Designing a nanobody against a Phenylobacterium nuclear transport factor 2 family protein

The starting design is a nanobody modelled across the helices and strands of its target, a nuclear transport factor 2 family protein from Phenylobacterium. All structures and binding changes here are computed predictions, not measurements.

Target sequence: MRRFILGAALALGCAMPAVAADAEDAAIVAQIERFFGAMRAQDTATLKAILVDDAALTAQRVRPEGVQLRRYVGREWADSVGGQPGLDERVWDPLVMRRGPMAVVWAPYEFRLNGKTTHCGIDVFDMVKIEGAWRIAHLMWTQEPDGCAELKAPPKKR

Starting nanobody: DVQLVESGGGLVQPGGSLRLSCAASGRTSSIFVNGWFRQAPGKAREFVVAIERSVGKIDAVSLEGRFTISRDNAKNTVYLQINSLRPEDTAVYYCASSSYPIFSYSEIESGMQYWGQGTLVTVSS

Backbone model:
Amino acid sequence: MRRFILGAALALGCAMPAVAADAEDAAIVAQIERFFGAMRAQDTATLKAILVDDAALTAQRVRPEGVQLRRYVGREWADSVGGQPGLDERVWDPLVMRRGPMAVVWAPYEFRLNGKTTHCGIDVFDMVKIEGAWRIAHLMWTQEPDGCAELKAPPKKR
Amino acid sequence: DVQLVESGGGLVQPGGSLRLSCAASGRTSSIFVNGWFRQAPGKAREFVVAIERSVGKIDAVSLEGRFTISRDNAKNTVYLQINSLRPEDTAVYYCASSSYPIFSYSEIESGMQYWGQGTLVTVSS
Repeated sequence: MRRFILGAALALGCAMPAVAADAEDAAIVAQIERFFGAMRAQDTATLKAILVDDAALTAQRVRPEGVQLRRYVGREWADSVGGQPGLDERVWDPLVMRRGPMAVVWAPYEFRLNGKTTHCGIDVFDMVKIEGAWRIAHLMWTQEPDGCAELKAPPKKR
Repeated sequence: DVQLVESGGGLVQPGGSLRLSCAASGRTSSIFVNGWFRQAPGKAREFVVAIERSVGKIDAVSLEGRFTISRDNAKNTVYLQINSLRPEDTAVYYCASSSYPIFSYSEIESGMQYWGQGTLVTVSS
């Protein structure tokens, strides 16, 4: 399993061979970042373009009495959130698993509303490559108001 | 704009049940969240129950199990069923709505955009 690491300084004069898997993983992560950028920009059209036409979304709220599921039609969700200012979701350390035109991405996330963190959780993206572009077929996430400190903590030493 | 009108309040005996209605008019297709709140005399307004637009099954968040929310899309009406009524349930009950999903359950009241004027429920001793 390959972790996607960002932030390396560009090394001049070294043309490292790009593994095709690395290039596709970068394209997948770029589409996810474009999706969140569209949320921040209230760009409903881009949200819908990245979601497949019949995409579904599933939120999980974990409570002491059990898991509560909430399911949305992707384009209705996009219409709702695309009209709302102040949304800011960001992920870190995305883990990409890919085979051909299918990928799954597991990523911790933080959600802010008008600059205030409301919760963190895990995003799971089911991605499909259609006509040369990676799109979201399903997005599932946990909604964890008390989970931010643990999710942001450095990985424990092995 | 969305307008909300509650009805069904009144005087009830302890142990009874009551169904409140919230009729919505205006841009009702923009409604993503419906919620019920209540305010007892001398108390802060508190959250009771809410639902979000969802596929198939209606998922609700509730103060406690005696309160059940349901929706009739054909009538643009949301209902609050209150069972096993207690004197402590005496309050003005408000319906509310939002065009946005619930991002914070601890701040769900501040996320509501439209409010009804309320309906009084009195549970006699």

Numbering runs sequentially along each chain, without an antibody scheme. In the binder's CDR1 loop, Phe32 rests on target Tyr72 and Ser80, while CDR2's Glu52 pairs with target Arg70. CDR3 sets Phe103 against target Leu87 and Phe111, Tyr105 against target Arg61 and Arg70, and Glu107 opposite target Lys116. Each candidate mutates the best binder so far, called the template.

Binder Phe32 touches target Tyr72 and Ser80; Tyr105 touches target Arg61 and Arg70. Would you estimate that Phe32→Met with Tyr105→Leu strengthens, weakens or preserves binding?

Result: Weakens it greatly, by this estimate. No reliable pose emerges. Both mutations remove flat rings that may support packing, but either could be responsible.

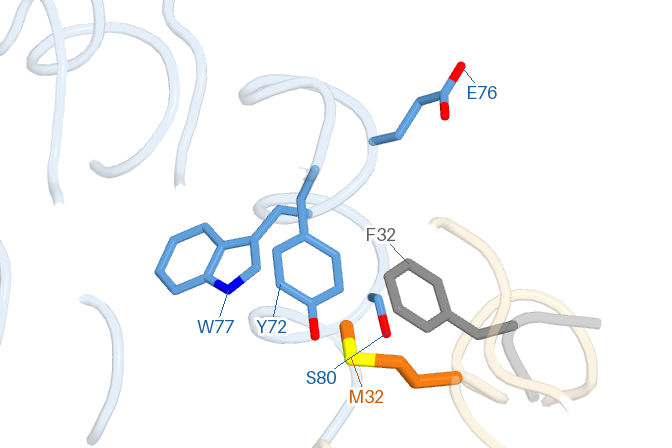
Phe32→Met near target Tyr72 and Ser80, with the old side chain gray, the new one orange and target residues blue. Here and below, any dashes link polar atoms that lie close in one sampled model; only those that persist from model to model count as bonds in the text.

Binder Ser54 grazes target Arg71, while Phe103 lies against target Leu87 and Phe111. What is the predicted effect of Ser54→Ala with Phe103→Val?

Result: Strongly negative. The binder cannot be placed with confidence. Valine may be too short for that hydrophobic patch, though its effect is not isolated.

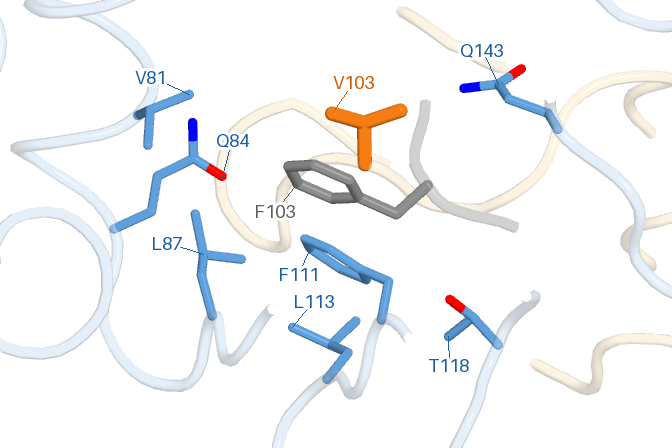
Phe103→Val near target Leu87 and Phe111.

Binder Val55 contacts target Tyr72 and Val73. Does Val55→Pro impair binding when paired with Phe103→Leu at the target's Leu87 and Phe111 patch?

Result: Yes, predicted binding is severely impaired, and the pose is uncertain. Leucine keeps the greasiness without the ring's shape, and proline could also distort CDR2.

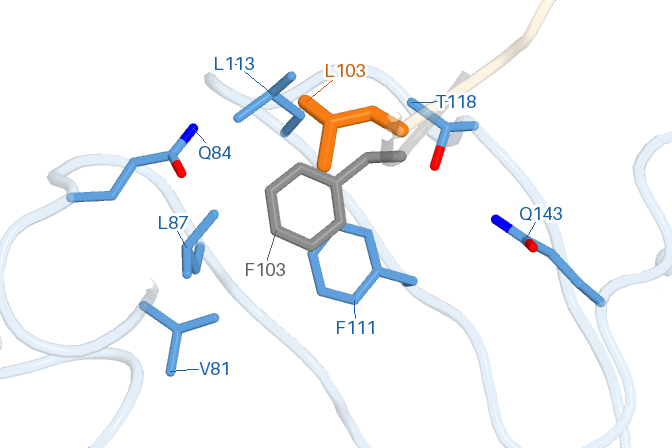
Phe103→Leu, overlaid on the template's pose, near target Leu87 and Phe111.

Binder Glu52 forms a salt bridge with target Arg70 and a hydrogen bond with target Tyr72; Tyr105 also bonds to that arginine. Is Glu52→Tyr with Tyr105→His a gain-of-affinity change?

Result: No, predicted affinity falls steeply. No dependable pose remains, perhaps because the arginine loses both an acidic partner and a broad ring.

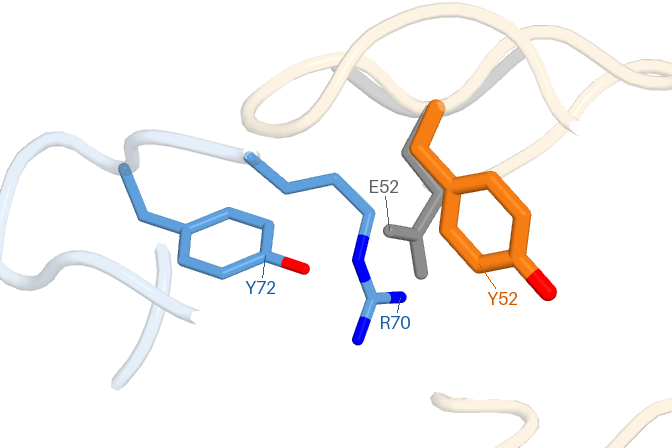
Glu52→Tyr, overlaid on the template's pose, near target Arg70 and Tyr72.

Binder Phe103 meets target Leu87 and Phe111, and Ser104 meets target Thr118. Is Phe103→Leu with Ser104→Asn expected to strengthen, weaken or preserve binding?

Result: Weaken it greatly, by this estimate, leaving the placement unresolved. A second loss involving Leu103 casts suspicion on ring removal, although neither candidate tests it alone.

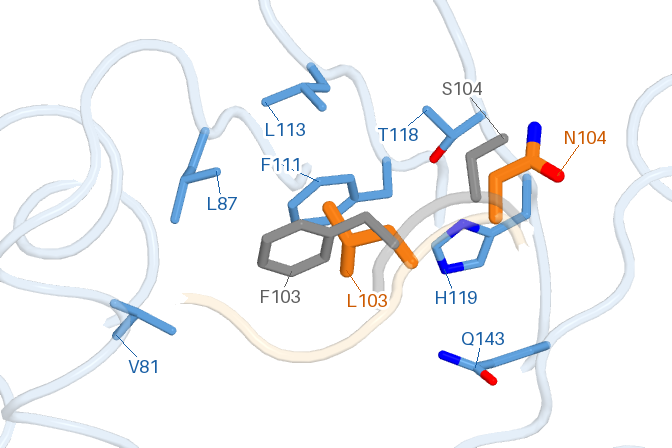
Phe103→Leu and Ser104→Asn near target Leu87, Phe111 and Thr118.

Binder Tyr105 lies along target Arg61 and Arg70, hydrogen-bonding to the latter. What is the modelled effect of Tyr105→Val alone?

Result: Strongly negative. This single mutation leaves no trustworthy pose. Arginines stack well on aromatic faces, which a small, branched valine probably cannot replace.

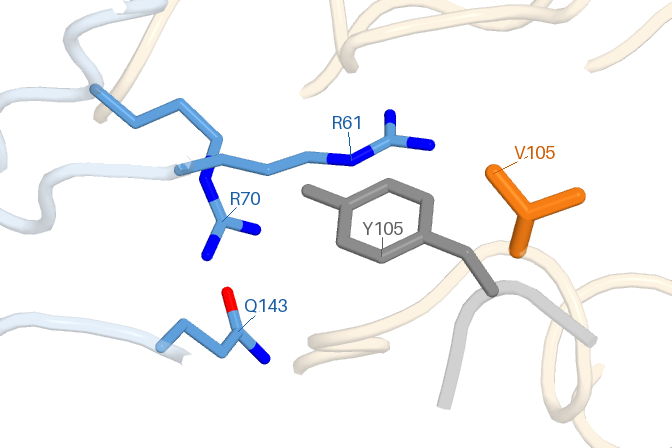
Tyr105→Val, overlaid on the template's pose, near target Arg61, Arg70 and Gln143.

Binder Phe32 leans on target Tyr72 and Ser80, and Tyr100 on target Gln84. Does Phe32→Leu with Tyr100→Asn impair binding?

Result: Yes, computed binding drops sharply, with no clear docking position. The smaller side chains may cover this surface poorly, but their effects cannot be separated.

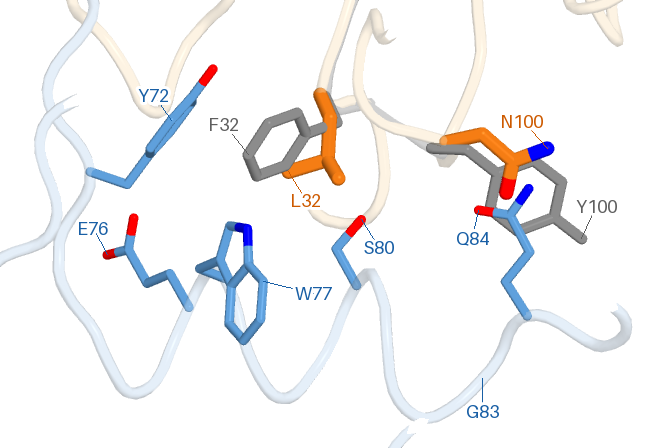
Phe32→Leu and Tyr100→Asn, overlaid on the template's pose, near target Tyr72, Ser80 and Gln84.

Binder Ser54 skims target Arg71, and Ser104 sits against target Thr118. Does Ser54→Asn with Ser104→Arg gain affinity?

Result: No, expected affinity is much lower, and the pose is unsettled. One possibility is that the new arginine repels nearby target Lys116.

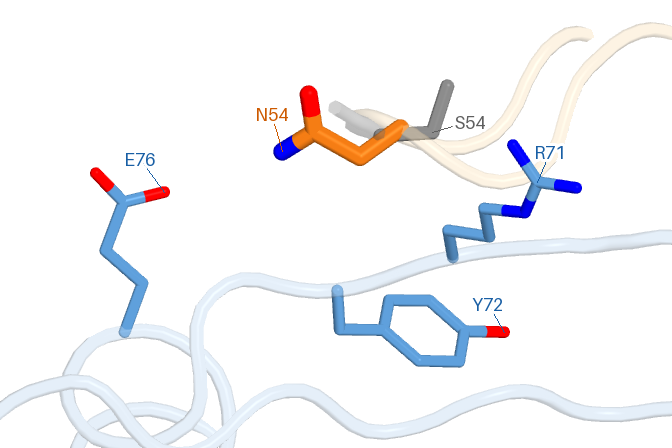
Ser54→Asn, overlaid on the template's pose, near target Arg71, Tyr72 and Glu76.

Binder Phe103 covers target Leu87 and Phe111 and makes a backbone hydrogen bond to target His119. Does Phe103→Asn strengthen, weaken or preserve binding?

Result: Weakens it, by this estimate. New contacts cannot be assigned reliably, but a small polar amide probably suits these hydrophobic neighbours poorly.

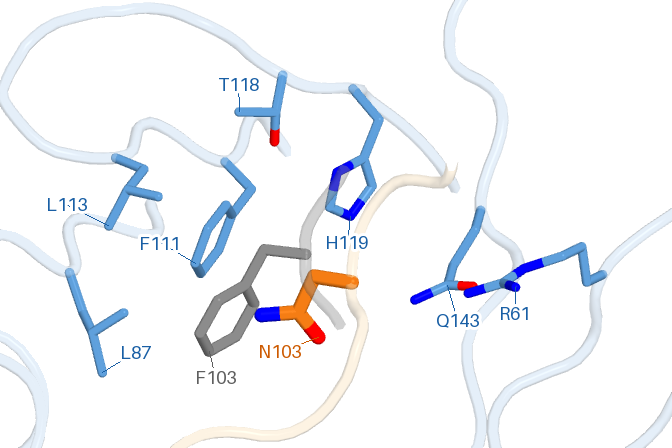
Phe103→Asn near target Leu87, Phe111 and His119.

Binder Val55 touches target Tyr72 and Val73, while Phe103 touches target Leu87 and Phe111. What is the predicted effect of Val55→Asn with Phe103→Tyr?

Result: Positive. Both mutations enter the template. Tyr103 retains the packing and adds a hydrogen bond to target Gln84, whereas Asn55 finds no lasting contact. Binder Ser54 and Ile102 gain hydrogen bonds to target Val73 and Arg70, respectively. A ring with a polar tip plausibly suits this patch's polar edge, though either mutation may contribute.

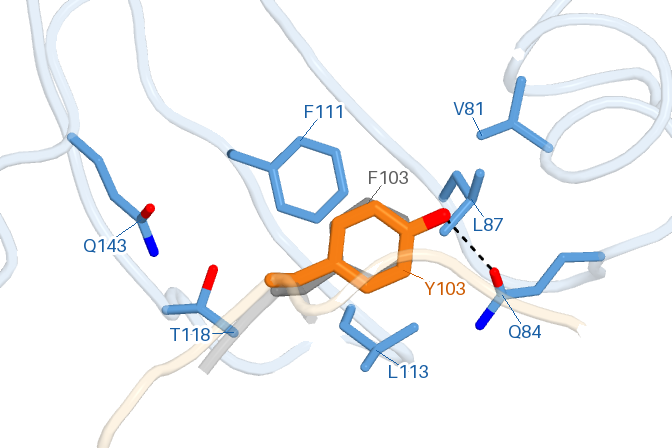
Phe103→Tyr near target Gln84, Leu87 and Phe111.

Binder Glu107 makes a salt bridge with target Lys116. Does Glu107→Arg impair binding?

Result: Yes, predicted binding suffers heavily, and no credible pose is found. Reversing the charge likely turns attraction into repulsion.

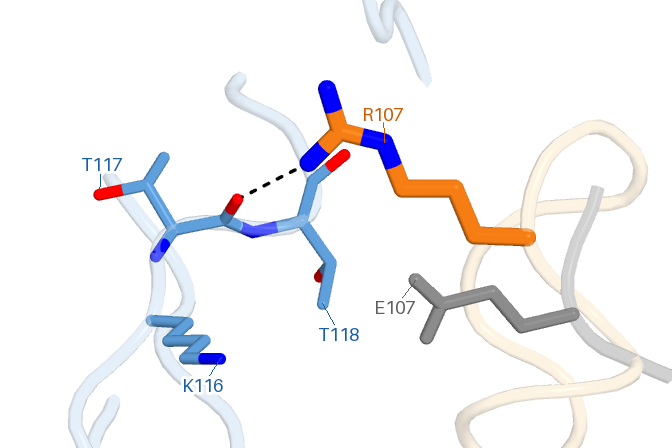
Glu107→Arg near target Lys116, Thr117 and Thr118.

Binder Ser104 contacts target Thr118; Tyr105 contacts target Arg61 and hydrogen-bonds to target Arg70. Is Ser104→Asp with Tyr105→Phe a gain-of-affinity change?

Result: Yes, modelled affinity improves, and both mutations carry forward. Asp104 keeps its contact and adds a salt bridge to target Lys116. Phe105 loses the hydrogen bond but presses against both arginines and target Gln143. Elsewhere, binder Arg53 gains a salt bridge to target Glu76. The hydroxyl at 105 seems dispensable, and extra negative charge near the lysine may help.

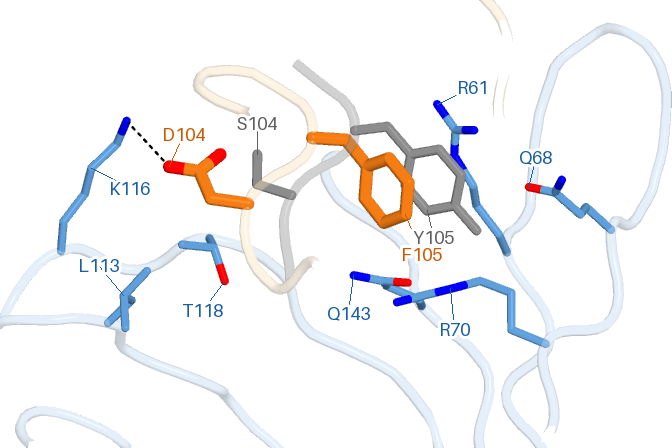
Ser104→Asp and Tyr105→Phe near target Arg61, Arg70, Lys116 and Thr118.

Binder Ser54 now hydrogen-bonds to the backbone of target Arg71, and Glu107 still pairs with target Lys116. Would Ser54→Gly with Glu107→His strengthen, weaken or preserve binding?

Result: Roughly preserve it, by this estimate, so the template stays. Both new residues only brush those partners, while binder Ser99 and Pro101 gain contacts with target Ser80 and Val81. These may compensate; the salt bridge at 107 appears dispensable in this pairing.

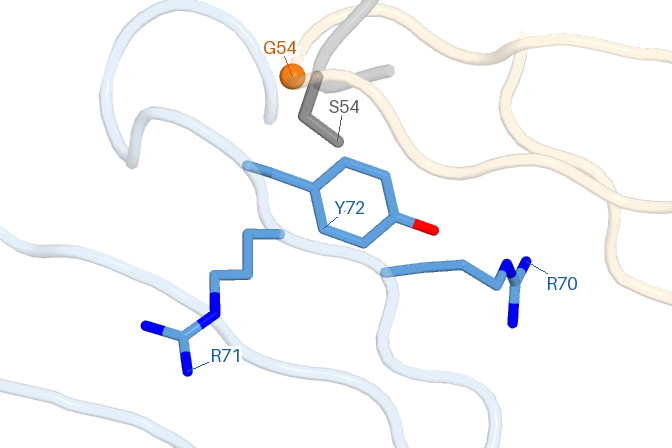
Ser54→Gly near target Arg70, Arg71 and Tyr72.

Binder Gly56 makes only faint contact with target Leu69. What is the computed effect of Gly56→Pro?

Result: Positive, and the template takes this mutation. Pro56 makes a backbone hydrogen bond to target Arg70. Binder Asn55 now rests on that arginine and bonds to the backbone of target Arg71, taking over from binder Ser54. Proline probably steadies a flexible loop in a shape that fits this strand.

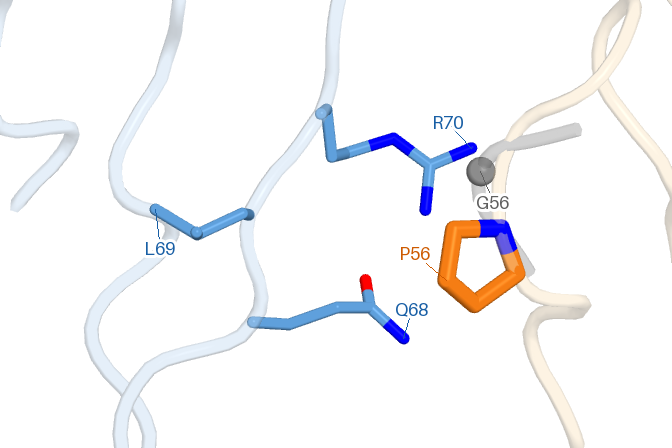
Gly56→Pro near target Gln68, Leu69 and Arg70.

Binder Ser99 lightly touches target Ser80, and Pro101 just reaches target Tyr72, Trp77 and Ser80. Does Ser99→Arg with Pro101→Val impair binding?

Result: No; predicted binding stays about level, and the template is unchanged. Arg99 hydrogen-bonds to the target backbone at Asp79 and Gly82, and Val101 nestles against target Tyr72 and Trp77. The contacts do not explain why no gain follows.

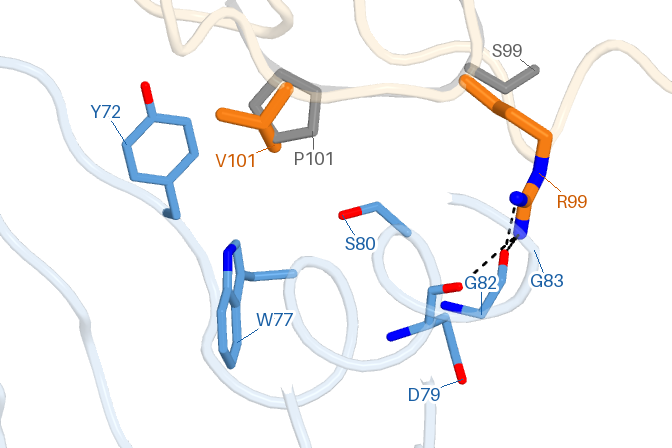
Ser99→Arg and Pro101→Val near target Tyr72, Trp77, Asp79 and Gly82.

Binder Glu107 remains paired with target Lys116. Is Glu107→Ile a gain-of-affinity substitution?

Result: No, it greatly reduces predicted affinity. Ile107 holds no stable contact, and binder Phe32, Tyr103 and Phe105 lose touch with target Glu76, Trp77 and Gln143, respectively. Since histidine is tolerated alongside Gly54, a greasy, branched side chain at this polar spot may matter beyond the missing salt bridge.

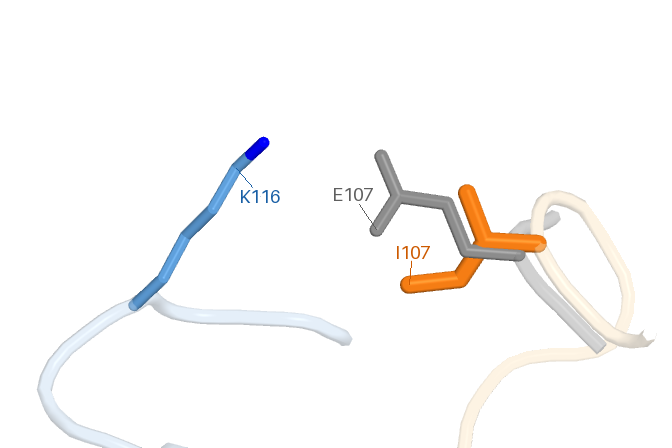
Glu107→Ile near target Lys116.

Binder Pro56 has a backbone bond to target Arg70, while Pro101 grazes target Tyr72, Trp77 and Ser80. Would you estimate that Pro56→Tyr with Pro101→Trp strengthens, weakens or preserves binding?

Result: Weakens it greatly, by this estimate. Tyr56 meets target Leu69 and Arg70, and Trp101 reaches target Tyr72, Trp77, Val81, Phe111 and Trp141. Yet the binder shifts, and its Glu52 loses the hydrogen bond to target Tyr72. Swapping two rigid prolines for bulky rings may disrupt the wider fit.

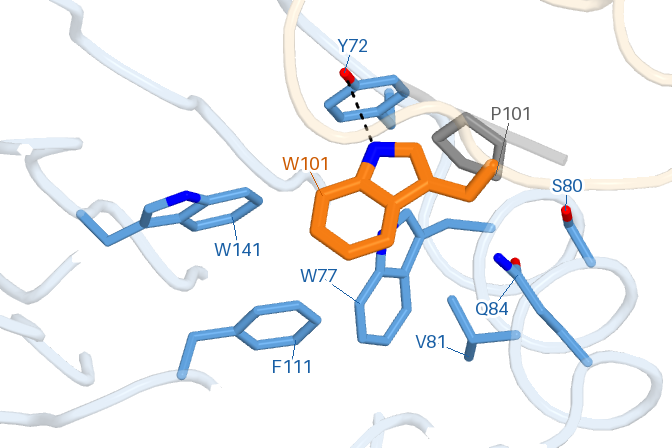
Pro101→Trp near target Tyr72, Trp77, Phe111 and Trp141.

The best design combines Val55→Asn, Gly56→Pro, Phe103→Tyr, Ser104→Asp and Tyr105→Phe. Its interface is confidently modelled, and its predicted binding is far better than the starting design's.

Final nanobody: DVQLVESGGGLVQPGGSLRLSCAASGRTSSIFVNGWFRQAPGKAREFVVAIERSNPKIDAVSLEGRFTISRDNAKNTVYLQINSLRPEDTAVYYCASSSYPIYDFSEIESGMQYWGQGTLVTVSS

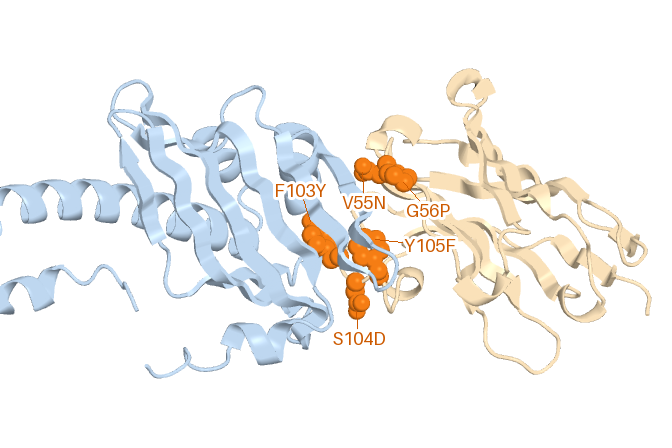
The final complex, with the target pale blue, the binder pale orange and side chains that differ from the start as orange spheres.

Against this target, the predictions favor two aromatic anchors in CDR3. Binder Tyr103 covers target Leu87 and Phe111, hydrogen-bonding to target Trp77 in the final model, and Phe105 lies against target Arg61 and Arg70. They also favor acidic residues at binder positions 104 and 107 near target Lys116, although only Glu107 keeps that salt bridge in the final model.

In CDR2, they favor Pro56 and Asn55 along the target strand, with binder Glu52 and Arg53 matching the charges of target Arg70 and Glu76. The binder's rings at 32 and 100 seem worth retaining, though they are changed only in double mutants. The predictions disfavor nonaromatic residues at 103 or 105, arginine or isoleucine at 107, and bulky rings at 56 and 101 together, even when those rings add contacts.